Designing a small binder for the putative nitroreductase TM1586 domain

The target is a putative nitroreductase TM1586 domain-containing protein from Ruminococcus, and the sequence used here may be just one domain of it.

Target sequence: MTDVFKLIKERKSVRTFNDEEVTPQHRDEIMQFAHSIKTPYGIDIQVRILDGGMHGLTSPVIVGTDTFIAGKVKRLPHAEEAFGYFFEQLVLHIQEMGLRTTWIAGTMNRKAFEEAMEVDEDEVMPCMSPLGTAAAKKSVRETMMRAGIRADTRKKFSEIFFDGSTDMPLTESRYPELTEILKAVQLAPSAVNKQPWRVIVNENGVYFYMKHDKGYIDSKGWDMQKIDMGIALSHFALCAEQNGLNTKFSLEDPELKANGLEFVAGFLLDGGQNEEY

The binder is a 94-residue miniprotein.

Starting sequence: SPFLKGRFNFEDEKIKLKFADASLEIYELLFEEEPDKEKVEELLEELKSLGEEAEDEEVLKAVKYMKKKFKEGEYEKVMKAAQNIVLYVHPTEY

The site combines a helical stretch of the target, running from V140 to I149, with several loops, including those around T107, S190 and Y216. The starting binder lays its first and fourth helices against the helical stretch, while its C-terminal tail reaches in among the loops.

All structures and binding outcomes here come from computation, and none has been measured. Each candidate is made from the best design so far, the incumbent, and compared with it. Substitutions always refer to the binder.

1. With H90F, the modelled interface improves. Position 90 lies in the binder's tail, where histidine rests against target G106 and T107 and hydrogen-bonds to the G106 backbone. Phenylalanine touches the same residues but cannot make that bond, and binder L17 also slips off T107. The contacts alone do not explain the gain, though a less polar ring may be easier to bury here. H90F is carried forward.

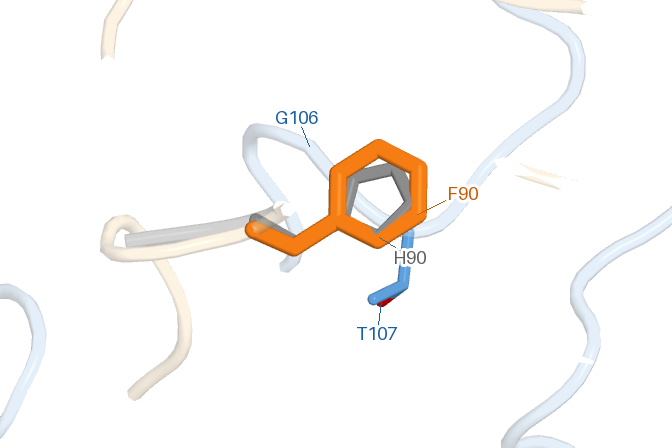
H90F beside target G106 and T107, with the old side chain in gray, the new one in orange and target residues in blue. Dashes in these pictures mark polar contacts in a single prediction; a bond that most other predictions lack is treated as absent in the text.

2. The L24T/Y27S candidate is a far poorer predicted binder. In the binder's first helix, L24 fits against target P60, R141 and M144, and Y27 covers V140 and M144. Threonine reaches only R141, serine just grazes V140, and the salt bridge from binder D21 to target R141 disappears. Small polar side chains probably leave this hydrophobic patch poorly covered, although the pair cannot show how much each substitution costs.

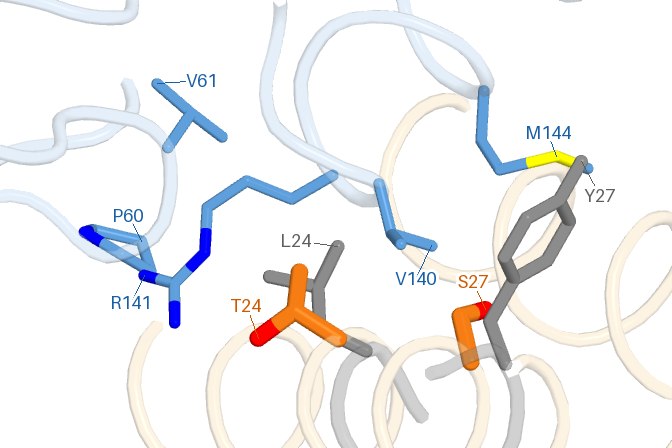
L24T/Y27S with target P60, V61, V140, R141 and M144.

3. E93L is inferior by the score. The glutamate, in the binder's tail, hydrogen-bonds to both the side chain and the backbone of target T107. Leucine still lies against T107 and M145 and keeps the main-chain bond to target V192, but it cannot replace the polar links to T107. Their loss is the likely cost, and the incumbent stays.

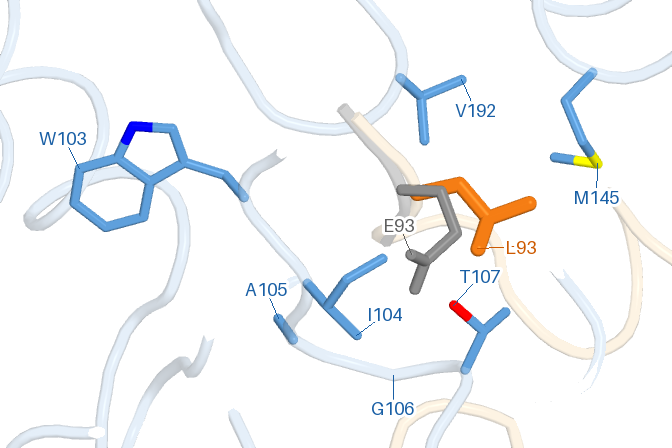
E93L among target residues including G106, T107, M145 and V192.

4. Y94E makes the modelled interface deteriorate sharply. The binder's terminal tyrosine sits in a pocket formed by target W103, P189, S190 and A191, and hydrogen-bonds to D228. Glutamate gives up all of this, leaving only a hydrogen bond to target S13. A carboxylate is a poor stand-in for an aromatic ring, and the acidic D228 may also repel it.

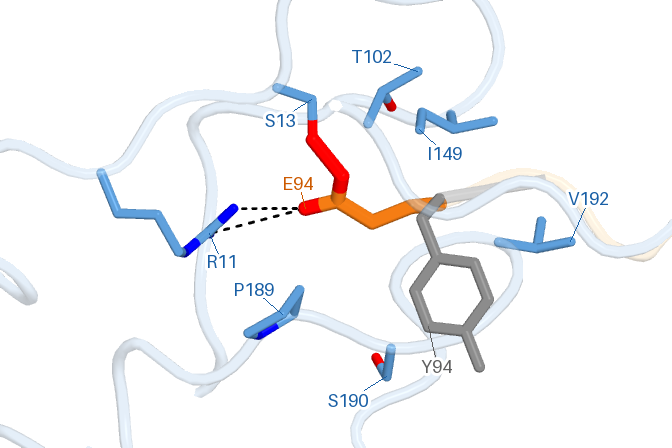
Y94E with nearby target residues, including S13, P189, S190 and V192.

5. E28L is far inferior by the score. From the first helix, binder E28 lies against target V140 and R141 and forms a salt bridge with the arginine. Leucine keeps V140 but loses R141 altogether. Binder L87 picks up target I149, yet that does not rescue the candidate, which suggests that pairing with the arginine's charge matters more than added hydrophobicity.

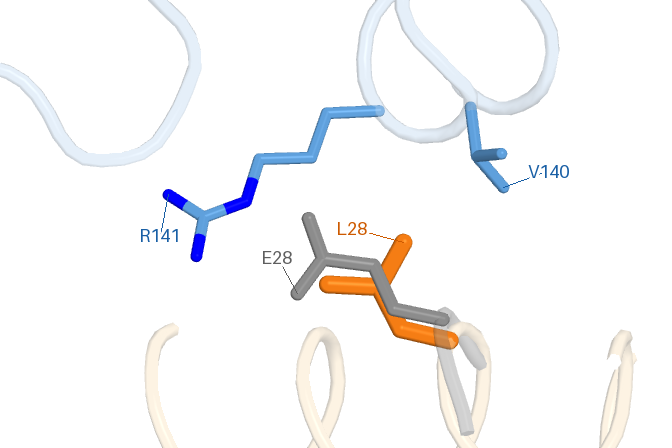
E28L next to target V140 and R141.

6. E93Q gives a poorer predicted binder. Glutamine preserves much of what the tail glutamate does, including the hydrogen bond to the side chain of target T107, the contact with M145 and the main-chain bond to V192. It lacks the bond to the T107 backbone, as well as the negative charge. Since even this close substitute falls short, the site seems to prefer a carboxylate.

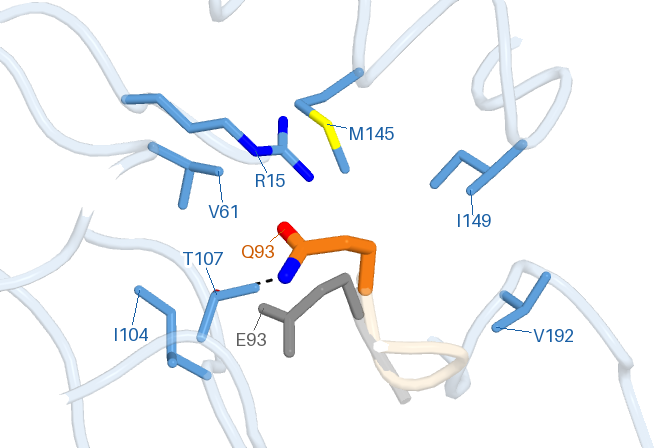
E93Q with target residues including R15, T107, M145 and V192.

7. The modelled interface deteriorates with E13W. Binder E13, in the first helix, nestles against target N109, R110 and K111 and hydrogen-bonds to the backbones of R110 and K111. Tryptophan touches G106 and R110 but makes neither bond. Exposed backbone NH groups in a basic stretch are natural partners for glutamate, and a large ring apparently cannot compensate.

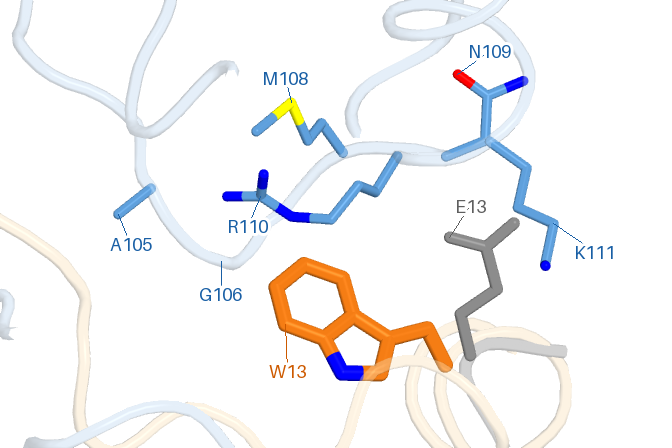
E13W beside target G106, N109, R110 and K111.

8. E93F proves far inferior by the score. Like leucine, phenylalanine keeps the contacts with target T107 and M145 and the main-chain bond to V192, while losing the hydrogen bonds to T107. It also reaches target I149, but farther away binder F8 lets go of target I217 and W222. Extra hydrophobic bulk looks like no substitute for the tail's polar bonds.

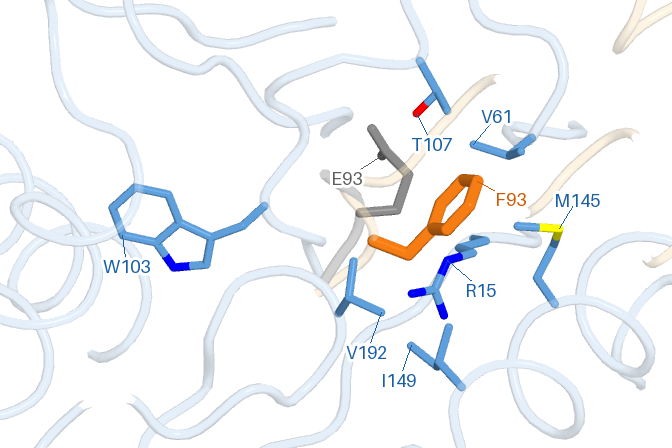
E93F with target residues including T107, M145, I149 and V192.

9. E11M leaves the score essentially unchanged. In the incumbent's model, this glutamate in the binder's N-terminal loop only brushes target S219, and methionine finds no lasting partner. Neighbouring binder residues F8 and F10 shed some contacts without evident cost, so this loop may be a loose part of the interface. The incumbent keeps E11.

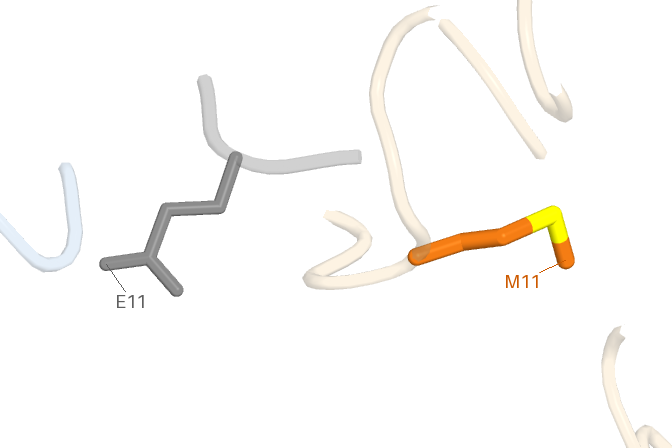
E11M, with the old binder overlaid on the new pose and no target residue near enough to draw.

10. N9K yields a better predicted binder. The asparagine, in the same N-terminal loop, skims target D218 and S219, whereas lysine has no consistent contact with the target. Elsewhere, binder A20 gains target P60 and binder L87 gains I149, while F8 leaves Y216, I217 and D218. No direct interaction explains the improvement, which may reflect a shift in the loop or a general effect of charge. N9K joins H90F in the incumbent.

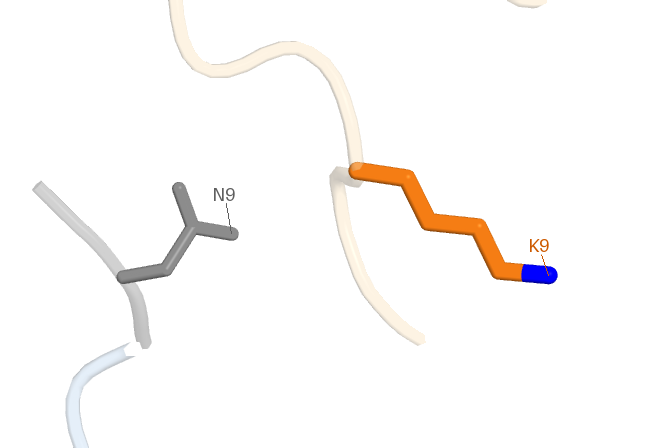
N9K, with the old binder overlaid on the new pose and no target residue within drawing range.

11. E93L, now on the N9K/H90F background, makes the modelled interface deteriorate badly. In this incumbent, the tail glutamate forms a salt bridge with target R15 as well as a hydrogen bond to T107. Leucine loses both, although it stays against T107 and M145, and binder Y94 loses touch with target M224. The nearby arginine offers another plausible reason for the preference for an acid here.

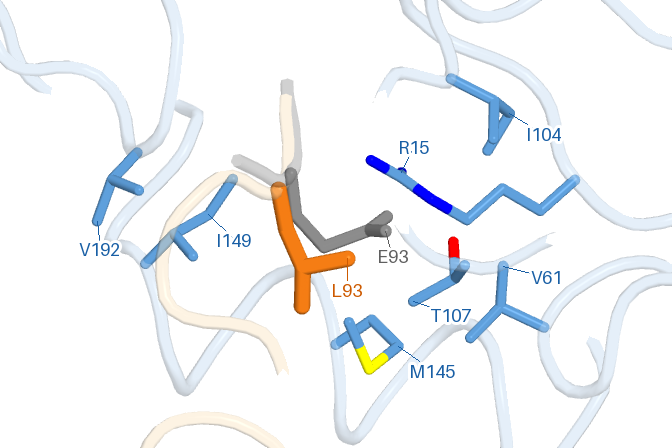
E93L with target residues including R15, T107, M145 and V192.

12. The pair E28V/T92W is inferior by the score. Valine in the first helix keeps target V140 but gives up the salt bridge to R141, which binder E25 now engages. In the tail, T92 touches target A105 and M224 and hydrogen-bonds to the G106 backbone; tryptophan drops that bond and lies against Y216, D218 and M224. The help from E25 may be why the setback is milder than with E28L, but the two substitutions cannot be judged separately.

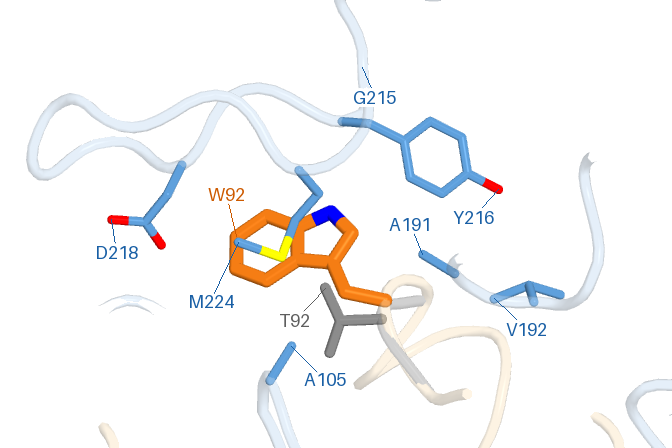
T92W with target residues including A105, Y216, D218 and M224.

13. D21E/S23N is superior by the score. Both positions are in the binder's first helix. Glutamate at 21 keeps the salt bridge that aspartate makes with target R141, and asparagine at 23 lightly touches M144, where serine has no regular contact. The longer acid might meet the arginine more comfortably, but the contacts change little and neither substitution is tested alone. Both enter the incumbent, alongside N9K and H90F.

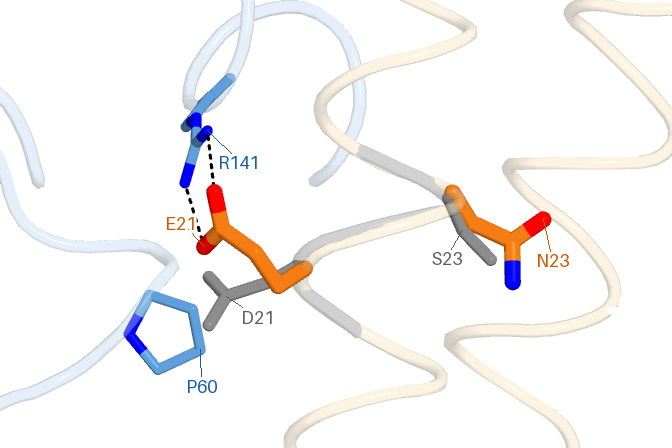
D21E/S23N near target P60 and R141.

14. F90G/Y94A is a much poorer predicted binder. Glycine retains only a faint touch on target G106, T107 and M145, in place of the phenyl ring's firm contact with the first two. Alanine abandons the tyrosine's pocket and its bond to target D228, ending up by A151 and N193. Binder E93 also loses a hydrogen bond to target T107. Removing both rings seems to unseat the tail, which agrees with Y94E, though the blame cannot be divided.

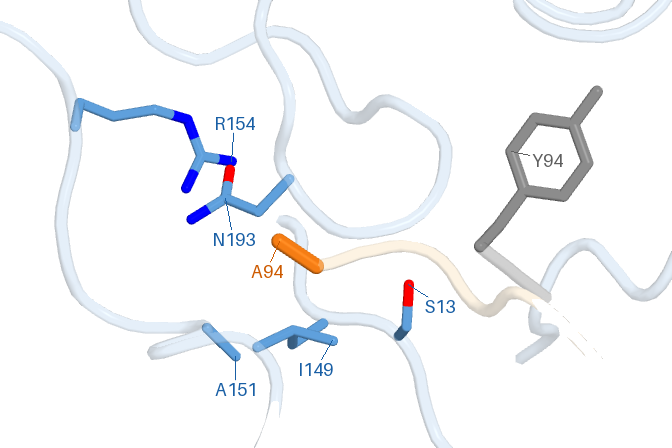
Y94A, with the old binder overlaid on the new pose, near target residues including A151 and N193.

15. E93L on the latest incumbent is far inferior by the score. This time the leucine leaves target T107, M145 and V192 entirely. It settles against W103, S190 and A191, with main-chain bonds to R15 and W103, in the area that binder Y94 occupies in the incumbent. The shift suggests that glutamate helps hold the tail in register.

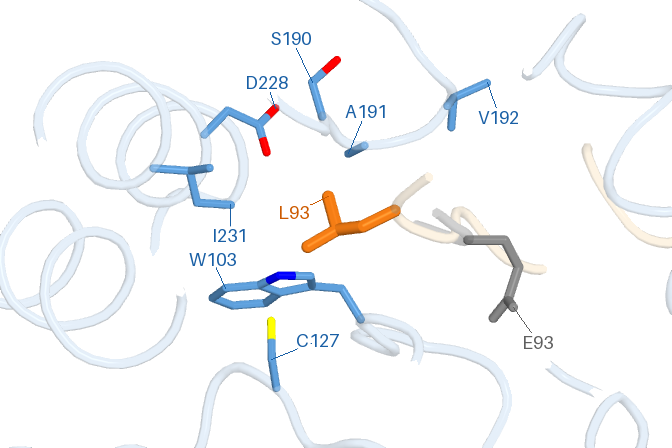
E93L, with the old binder overlaid on the new pose, among target residues including W103, S190 and A191.

16. With L24S, the modelled interface deteriorates steeply. Serine in the first helix keeps target R141 but loses the leucine's contacts with P60 and M144. The change spreads to the fourth helix, where binder Q83 loses its hydrogen bond to the M144 backbone and V86 loses its contact with that residue. This single substitution shows that shrinking L24 is costly by itself, perhaps because the leucine helps seat both helices around M144.

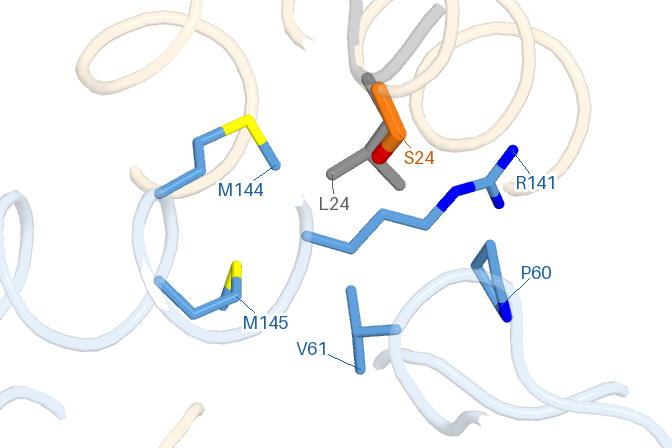
L24S with target P60, V61, R141, M144 and M145.

17. E11G/L24Y makes for a far poorer predicted binder. Glycine removes the hydrogen bond that binder E11 makes to target S219 in this incumbent. Tyrosine keeps the leucine's partners and adds target V61 and M145, but binder V86 comes away from M144. Given that E11M is tolerated, crowding by the larger ring is a plausible cause, although glycine could also loosen the N-terminal loop. The incumbent stands.

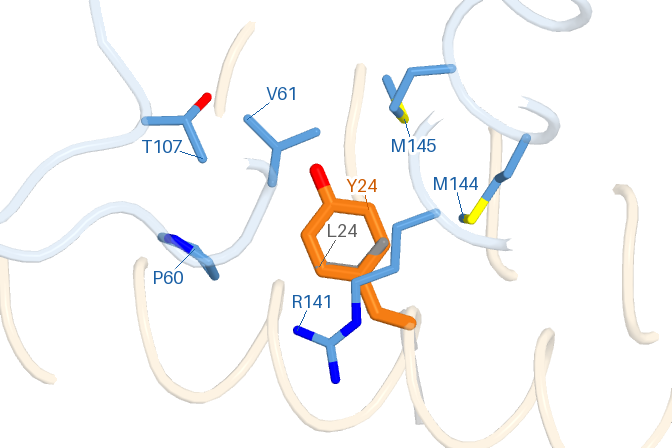
L24Y with target P60, V61, T107, R141, M144 and M145.

The best design overall is candidate 13, which carries N9K/D21E/S23N/H90F. It is a far better predicted binder than the starting design, and its interface is modelled with confidence.

Final sequence: SPFLKGRFKFEDEKIKLKFAEANLEIYELLFEEEPDKEKVEELLEELKSLGEEAEDEEVLKAVKYMKKKFKEGEYEKVMKAAQNIVLYVFPTEY

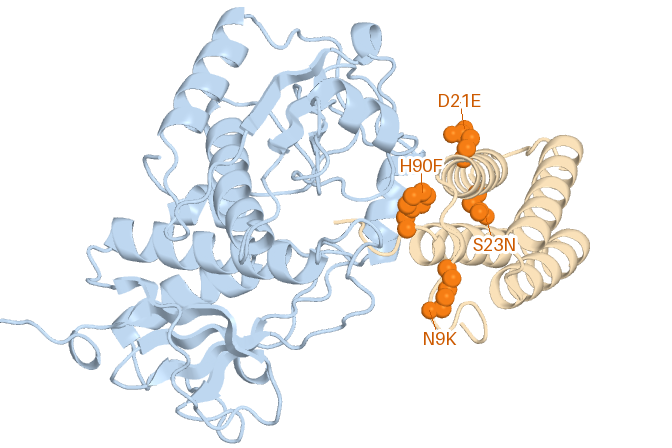
The whole final complex, with the target in pale blue, the binder in pale orange and side chains that differ from the start as orange spheres.

For this target, the predictions favor a binder that covers the hydrophobic patch around target M144 and supplies acids for the polar groups nearby. In the first helix, that means a medium-sized hydrophobic leucine at 24 for target P60 and M144, with Y27 alongside. It also means acids at 21 and 28 for target R141, and glutamate at 13 for the backbone of R110 and K111. Binder Q83, V86 and L87 complete this face from the fourth helix, though they are never varied.

In the tail, the predictions favor phenylalanine at 90 against target G106 and T107, glutamate at 93 to hydrogen-bond with T107, and tyrosine at 94 to fill the pocket by W103 and reach D228. The N-terminal loop appears more forgiving, with lysine preferred at 9 and methionine tolerated at 11. The changes to avoid are replacing E13, E28 or E93 with hydrophobic residues, neutralizing E93, shrinking L24 and removing the ring of Y94. Tyrosine at 24 and tryptophan at 92 also deserve caution, although each is seen only with a second substitution.